# Nanobody design against an EFTu-like domain

The target was translation elongation factor EFTu-like domain-containing protein, possibly a single domain of it.

Target sequence: MAEEQEGQQIGVVSNFFDHVSVAAVKLEGDLKVGDTVRFVGGETDFEQKIESMQIQHDKVEEAKAGDEIGVKVSDKVRKGYKVYKVE

Starting nanobody, numbered sequentially along the chain: EVQLVESGGGLVQPGRSLTLSCAASGFTSGIRAATWYRQAPGKQRELVAFIAYEYTAYADSVKGRFTISRDNAKNSIYLQMNSLRPEDTALYYCAAIPFRSRGDDDNREYWGQGTQVTVSS

Computed backbone of the complex, before any changes:
């Protein structure tokens, strides 16, 4: 049964810095501060509102496909986990 | 060529301050994450401070006394060490991971050779 509402996949986790709980995410779609995303991989599946994100050294309010962002996450993720935009 | 070079170590009295620098040449897209480690004689290497993007973390033993920072224009990482104690005596190492600027999937961490800090009363 495919009952999951995954939304549009907008990225993949490219790294995780566990000392600060920050995920690096390579974007494949658009994302704005205030959007909610879902991280999915292994047994991990959680949603999180994006309250701040960075491209390289700068805080940004929006990011697009091709950007790599840094975001603080509420649970552990790993490289390769998929990121979906939730309505 | 990727190279990390630490500097700023030395001999200081307890209670004084030092600033360590780590110059990251070859990081053409900048520094994504960096760590200061230290190793005292006869002890295991321990994490002192960590920075990734705008977020920092510290070992409990240095929290409130040490501050890690990054100067993106100079591709450099700093460790401000205040209220130094003899227990802070160690060889301090910088390690860093660059931003990727192409389809390269390399999350490789690069290491410096260390700079000695000696706090002597």
């Amino acid at each position: 049964m495919a009952e999951e509402q995954e939304g549009q996949q907008i990225g993949v986790v490219s790294n995780f810095f566990d000392h600060v709980s920050v995920a690096a995410v390579k974007l494949e779609g658009d994302l704005k501060v205030g959007d909610t995303v879902r991280f999915v991989g292994g047994e991990t599946d959680f949603e999180q509102k994006i309250e701040s994100m960075q491209i390289q050294h700068d805080k940004v309010e929006e990011a697009k496909a091709g950007d790599e962002i840094g975001v603080k996450v509420s649970d552990k993720v790993r490289k390769g986990y998929k990121v979906y935009k939730v309505e | 060529e990727v190279q990390l070079v630490e500097s700023g170590g030395g001999l200081v009295q307890p209670g004084r301050s030092l600033t360590l620098s780590c110059a990251a040449s070859g990081f053409t897209s900048g520094i994504r994450a960096a760590t200061w480690y230290r190793q005292a004689p006869g002890k295991q290497r321990e994490l002192v401070a960590f920075i990734a993007y705008e977020y920092t973390a510290y070992a409990d033993s240095v929290k409130g006394r040490f501050t890690i920072s990054r100067d993106n224009a100079k591709n450099s990482i700093y460790l401000q060490m205040n209220s130094l104690r003899p227990e802070d005596t160690a060889l301090y190492y910088c390690a860093a991971i660059p931003f990727r600027s192409r389809g390269d999937d390399d999350n490789r961490e690069y290491w410096g050779q260390g700079t000695q800090v000696t706090v002597s009363s």

All structures and outcomes here are model predictions, and none has been checked by experiment.

## CDR1 and CDR2 around target F17

Trial 1 combined A33Y and Y55M, which probably left the binder holding the target far less tightly. Binder A33 had rested against target F17, and binder Y55 against target V20, V22 and K72. The variant could not be placed reliably, so neither change could be singled out, and both were dropped.

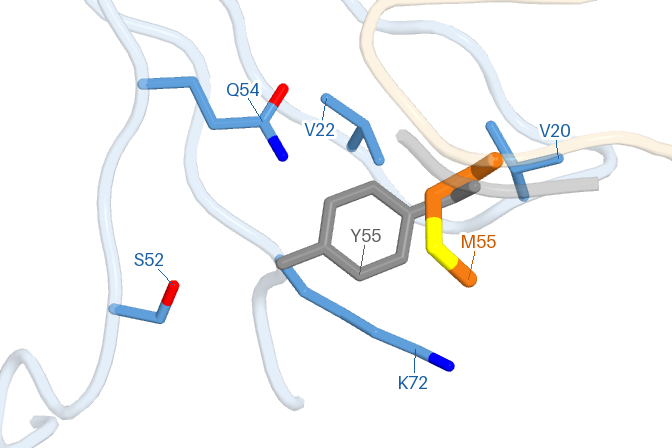
Y55M near target V20, V22 and K72, with the old side chain gray, the new one orange and target residues blue. These views use one predicted model apiece and draw its polar contacts as dashes; a bond that most other predictions lack is treated as absent in the text.

In the A52V variant of trial 2, the predicted interaction was strengthened. Valine kept alanine's contact with target F17. Binder R70 gained a hydrogen bond to target H57, while binder Y53 lost contact with target F17 and I69. The larger side chain may have filled this hydrophobic spot better, given its neighbours at the time. This variant became the current lead.

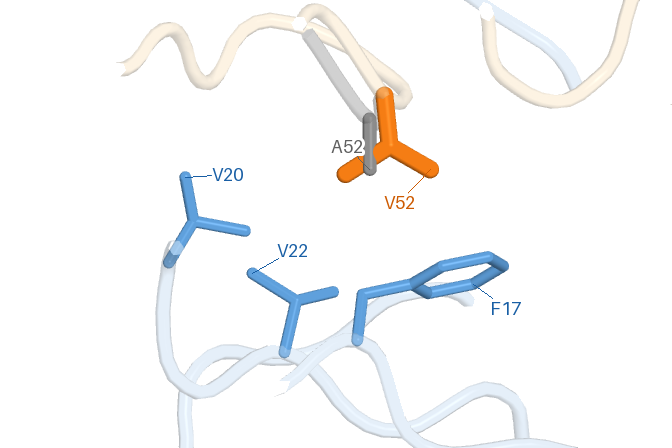
A52V beside target F17, V20 and V22.

Trial 3 put S29F and R32A in the binder and strengthened its computed binding. Binder residue 29 only grazed target Q56 before and after, while A32 gave up arginine's contact with target F17 and salt bridge to target E68. These contacts did not explain the gain. Both changes were carried forward with A52V.

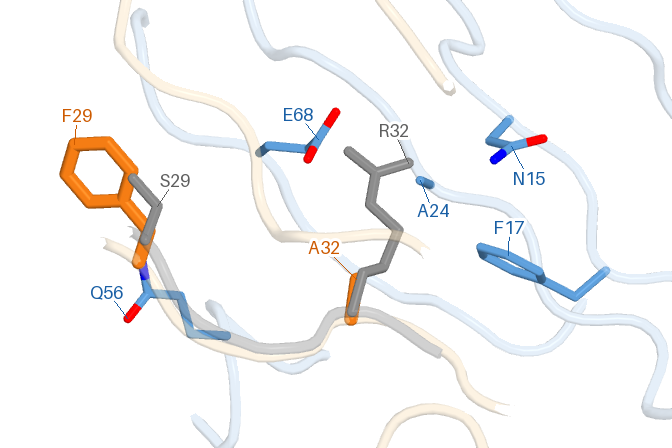
R32A and S29F with target F17, Q56 and E68.

## CDR3 and the tip of CDR2

Following I97Q in trial 4, the binder was predicted to bind about as strongly as before. Isoleucine had brushed target N15 and F17, whereas glutamine hydrogen-bonded to N15. The new bond may only have repaid the cost of taking a polar group out of water. The current lead kept I97.

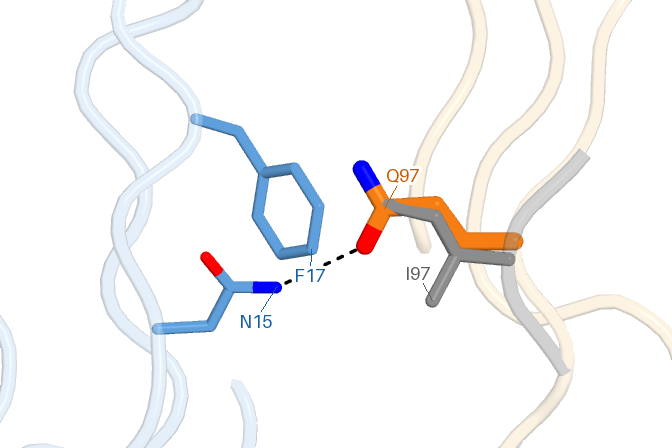
I97Q beside target N15 and F17.

Where Y55W and D105E were made, in trial 5, predicted affinity slipped. Tryptophan retained the contacts with target V20, V22 and K72 and added V71. Binder E105 kept the backbone hydrogen bond to target K79 but lost the packing and salt bridge, suggesting that reach mattered as well as charge. Either change could have been responsible, and neither was kept.

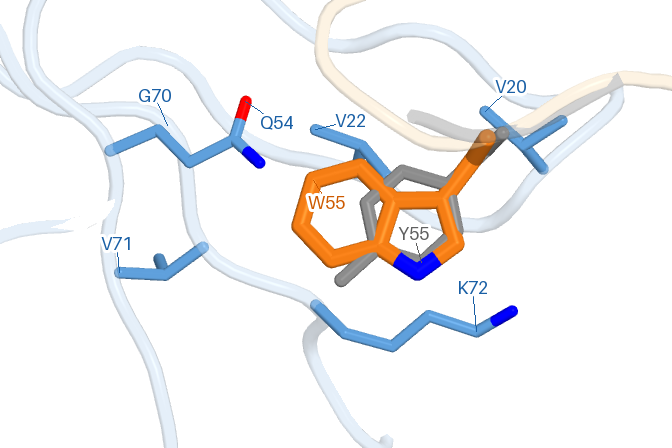
Y55W among target V20, V22, V71 and K72.

Trial 6 set E54W against the current lead, and modelled binding favored the lead by a wide margin. Binder E54 had lain against target Q54 and formed a salt bridge with target K59. The variant had no dependable pose, plausibly because a bulky neutral ring suited this polar spot poorly.

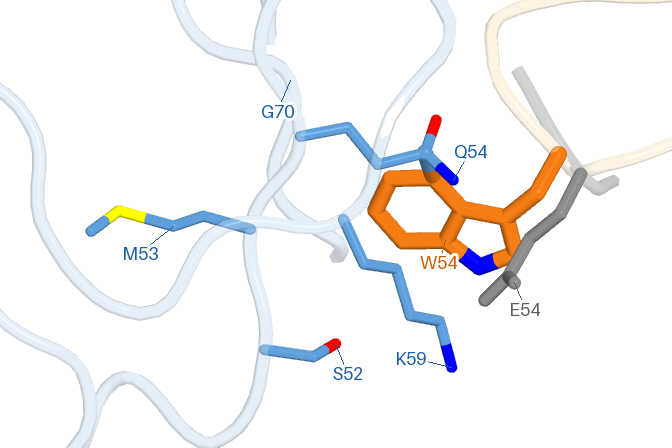
E54W near target S52, Q54 and K59.

## The surface around target Q54 and Q56

In trial 7, F29S with Y53F probably left the binder attached much less tightly. Binder S29 made a backbone hydrogen bond to target Q56. Binder F53 kept tyrosine's contacts with target V22, Q54, Q56 and G70 and added I69. Although binder I31 lost its backbone hydrogen bond to target H57, the contacts did not clearly explain so large a drop. The pair was discarded.

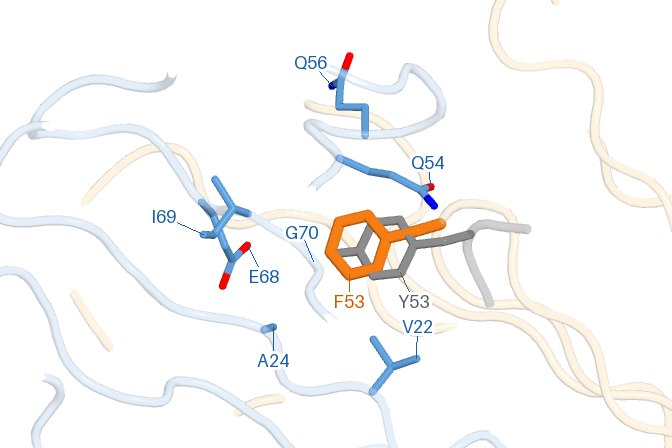
Y53F with target V22, Q54, Q56, I69 and G70.

In trial 8's Y53L and R100L variant, the modelled interaction was greatly weakened. Binder L53 reached only target Q54 and G70. Binder L100 touched target E68 but lacked arginine's salt bridge to it and hydrogen bond to target S14. Binder F50 and E54 also lost their packing against target H19 and Q54, respectively. Losing the ring, the charge or both may have mattered, and the current lead stood.

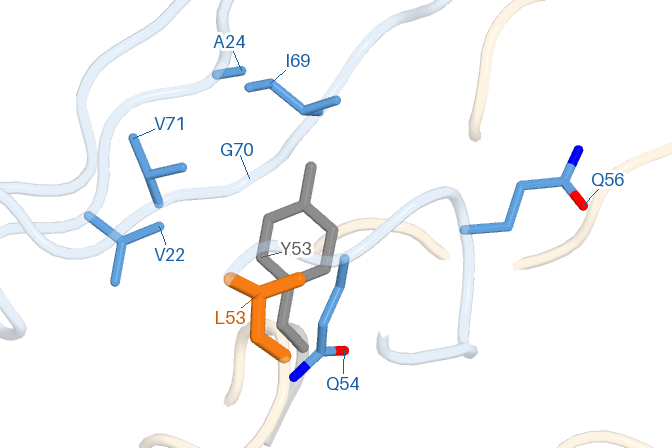
Y53L near target V22, Q54, Q56 and G70.

Trial 9 introduced Y53H and F99S, which sharply weakened predicted binding. Binder Y53 had covered the patch from target V22 to Q56, and binder F99 had lain against target Q56 and H57. No trustworthy pose emerged, perhaps because two broad contacts were reduced at once. Neither change was retained.

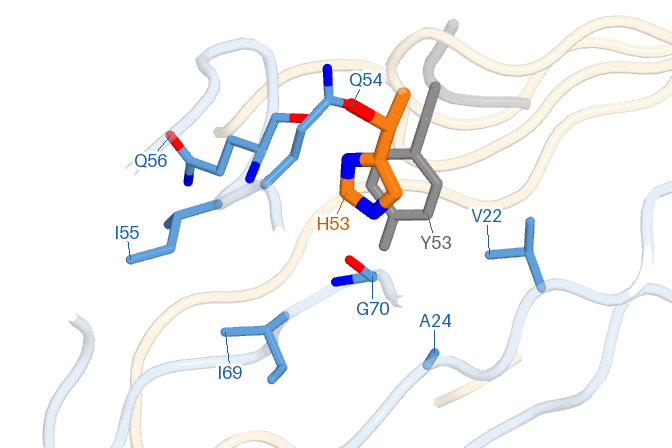
Y53H beside target V22, Q54, Q56 and G70.

## CDR2 and CDR3 across the target's strands and loops

Following Y55G and F99E in trial 10, the binder was expected to bind far more weakly. Glycine merely skimmed target V20, where tyrosine had covered V20, V22 and K72. Binder E99 kept target Q56, lost H57 and brought a negative charge near target E68, a likely repulsion. Binder I31 also lost its bond to target H57, and binder N107 its contact with target N15. Both changes were dropped.

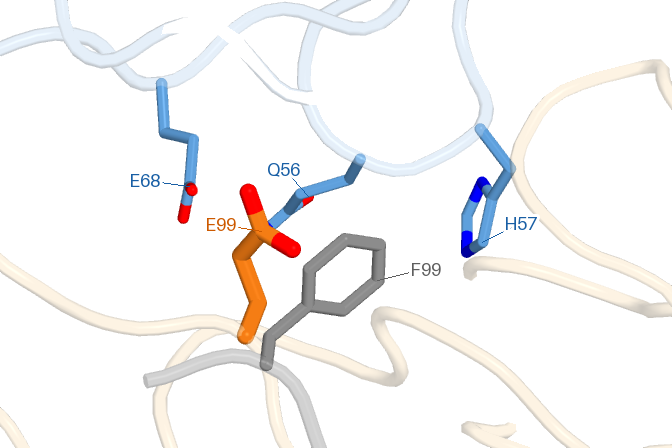
F99E with target Q56, H57 and E68.

With I97L and N107G in trial 11, computed affinity fell. Leucine settled against target F17, but glycine lost asparagine's hydrogen bond to the target S14 backbone and its contact with target N15. That loss, or a floppier loop, may have outweighed the added packing. The current lead was unchanged.

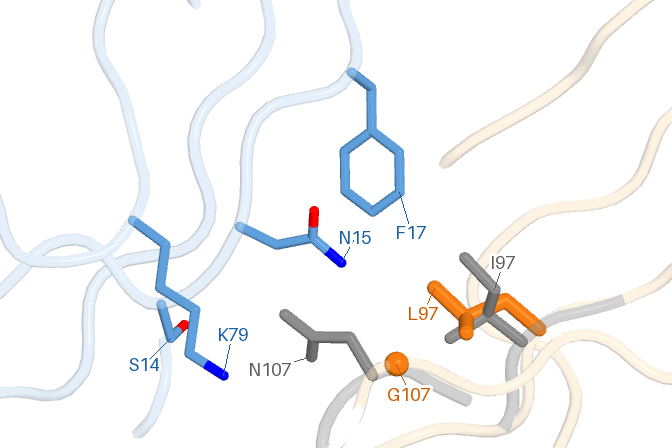
I97L and N107G near target S14, N15 and F17.

Trial 12 compared E54P plus D105Y with the current lead, which kept a large advantage in predicted binding. The salt bridges to target K59 and K79 disappeared, and proline hardly reached target Q54. The binder shifted, with its Y105 against target F17, A24 and E68 and a backbone hydrogen bond to E68. Binder Y53 left target V22, Q54 and Q56 for H57. The new contacts apparently did not repay those lost.

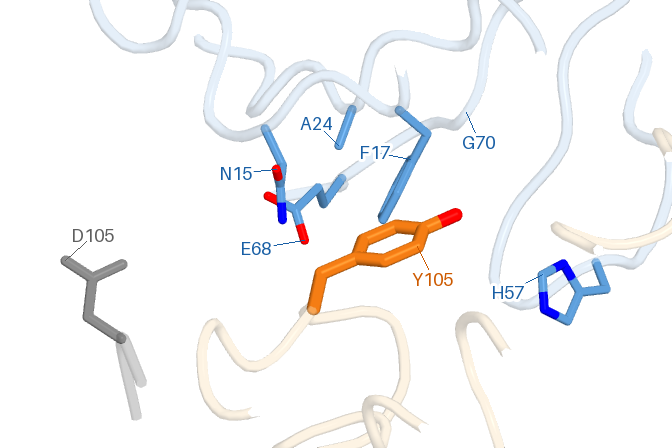
D105Y near target F17, A24 and E68, with the old binder laid onto the new pose.

In trial 13, Y55H and D105S probably loosened the binder's hold a great deal. Histidine still met target V20 and V22 but no longer K72. Serine scarcely touched target K79, which aspartate had held by packing, a backbone hydrogen bond and a salt bridge. Weaker contact with either lysine could have contributed, and the pair was set aside.

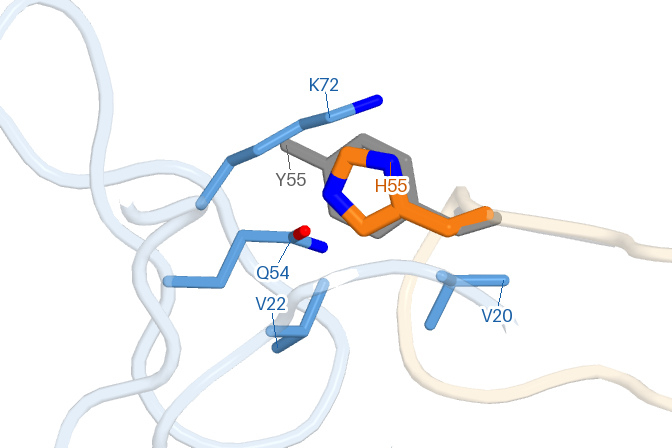
Y55H beside target V20, V22 and K72.

In the Y53W variant of trial 14, the computed interaction was weakened. Tryptophan kept tyrosine's contacts, added target F17, A24 and I69, and hydrogen-bonded to the target Q56 backbone. However, binder I31 and R70 both lost hydrogen bonds to target H57, so fitting the larger ring may have disturbed its surroundings. The current lead kept Y53.

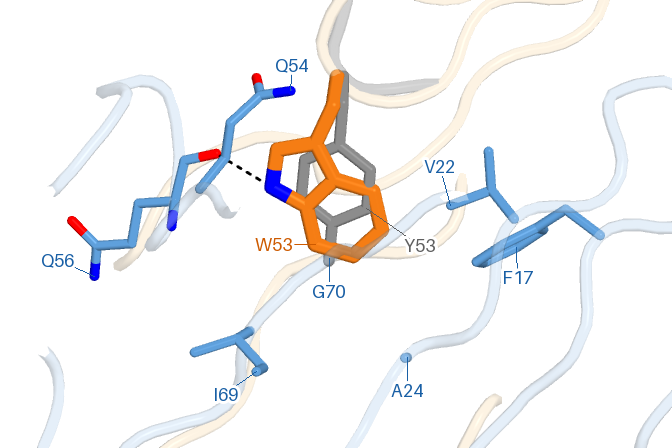
Y53W among target F17, V22, A24, Q56 and I69.

## The target's H19 and H57 loops

Trial 15 made F50S and V52A in the binder and strengthened predicted binding. Binder F50 had touched target F17, H19 and V20, whereas serine touched only H19. Binder A52 kept target F17 but lost V22. Removing bulk seemed to let other residues close in: binder T35 met target H19, binder Y37 hydrogen-bonded to it, and binder Y53 regained target F17. Binder I31 and R70 lost their hydrogen bonds to target H57. This variant became the current lead.

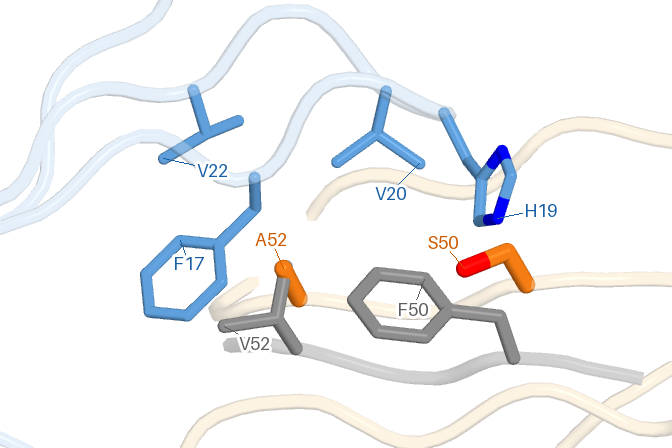
F50S and V52A with target F17, H19, V20 and V22.

Following A52V in trial 16, the binder was predicted to bind more weakly. Valine added target V20 and V22 to the F17 contact, but binder T35, Y37 and S50 all lost target H19. The change that had helped beside binder F50 thus hurt beside S50, possibly by propping the binder away from that histidine. Alanine stayed.

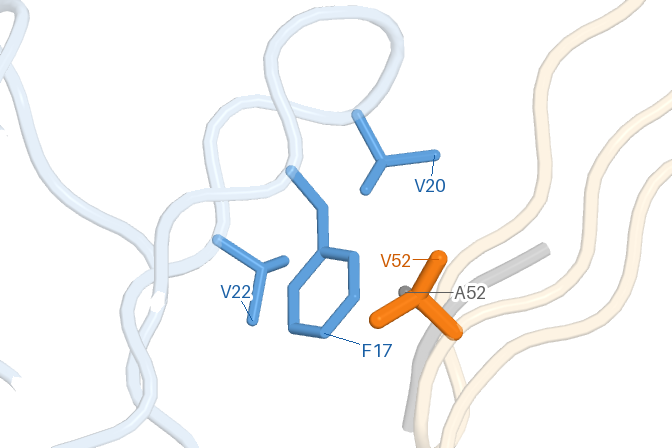
A52V near target F17, V20 and V22.

Where S50E and R100F were made, in trial 17, modelled affinity dropped steeply. Glutamate touched target H19 and V20, and binder A57 reached H19, but binder T35 and Y37 lost it. Binder F100 lay against target E68 without arginine's salt bridge or its bond to target S14. Binder D105 also lost its salt bridge to target K79. Disruption at either site could have been responsible, and neither change was kept.

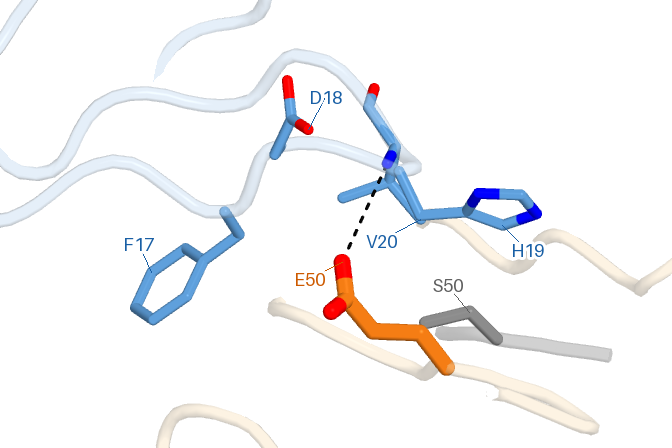
S50E beside target F17, D18, H19 and V20.

Trial 18 set F99H against the current lead, and predicted binding strongly favored the lead. Histidine kept phenylalanine's contact with target Q56 but lost H57, although binder R70 gained a hydrogen bond to that residue. Together with the paired serine and glutamate variants, this suggested a need for a hydrophobic ring at binder position 99.

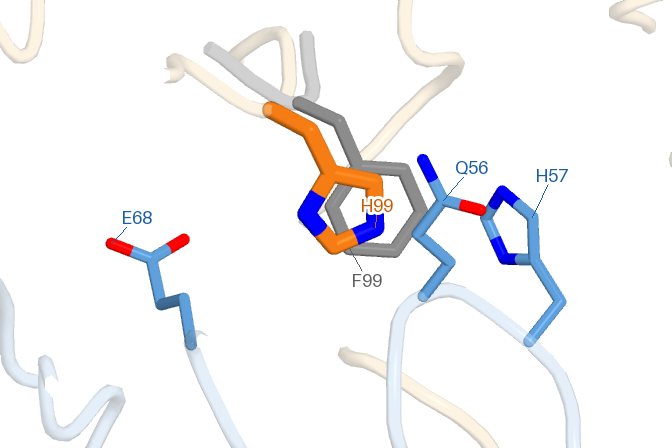
F99H with target Q56, H57 and E68.

## The whole interface

The best design came from trial 15 and carried S29F, R32A and F50S, with position 52 back at alanine. It was predicted to bind far better than the starting nanobody, and its interface was modelled with moderate confidence.

Final sequence: EVQLVESGGGLVQPGRSLTLSCAASGFTFGIAAATWYRQAPGKQRELVASIAYEYTAYADSVKGRFTISRDNAKNSIYLQMNSLRPEDTALYYCAAIPFRSRGDDDNREYWGQGTQVTVSS

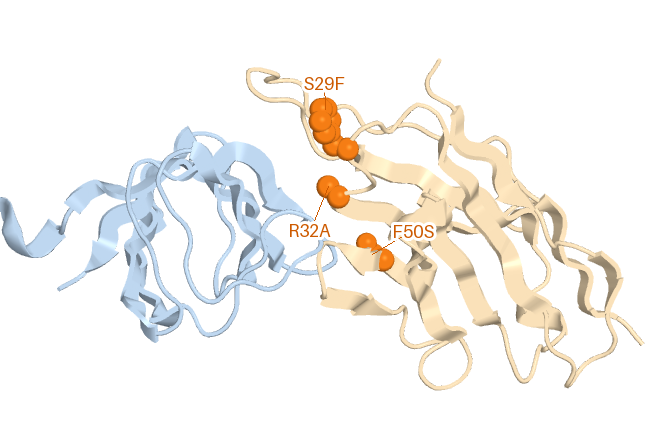
The final complex, with the target pale blue, the binder pale orange and side chains that differ from the start as orange spheres.

The predictions favored three aromatic residues on the binder: Y53 over target F17, V22, Q54, Q56 and G70, Y55 against target V22 and K72, and F99 against target Q56 and H57. Around them, binder E54, R100 and D105 paired with the opposite charges of target K59, E68 and K79, and binder N107 hydrogen-bonded to target S14 and N15. Single changes supported binder positions 53, 54 and 99, while the evidence for 55, 100, 105 and 107 came only from pairs.

Near target F17 and H19, the predictions favored small residues at binder positions 50 and 52 together, with binder T35 and Y37 reaching the histidine. They also favored binder F29 and A32 as a pair, for no clear structural reason. They disfavored replacing the three aromatics, even with other rings, breaking the three salt bridges, and adding bulk that gained local contacts at the expense of those with target H19 or H57.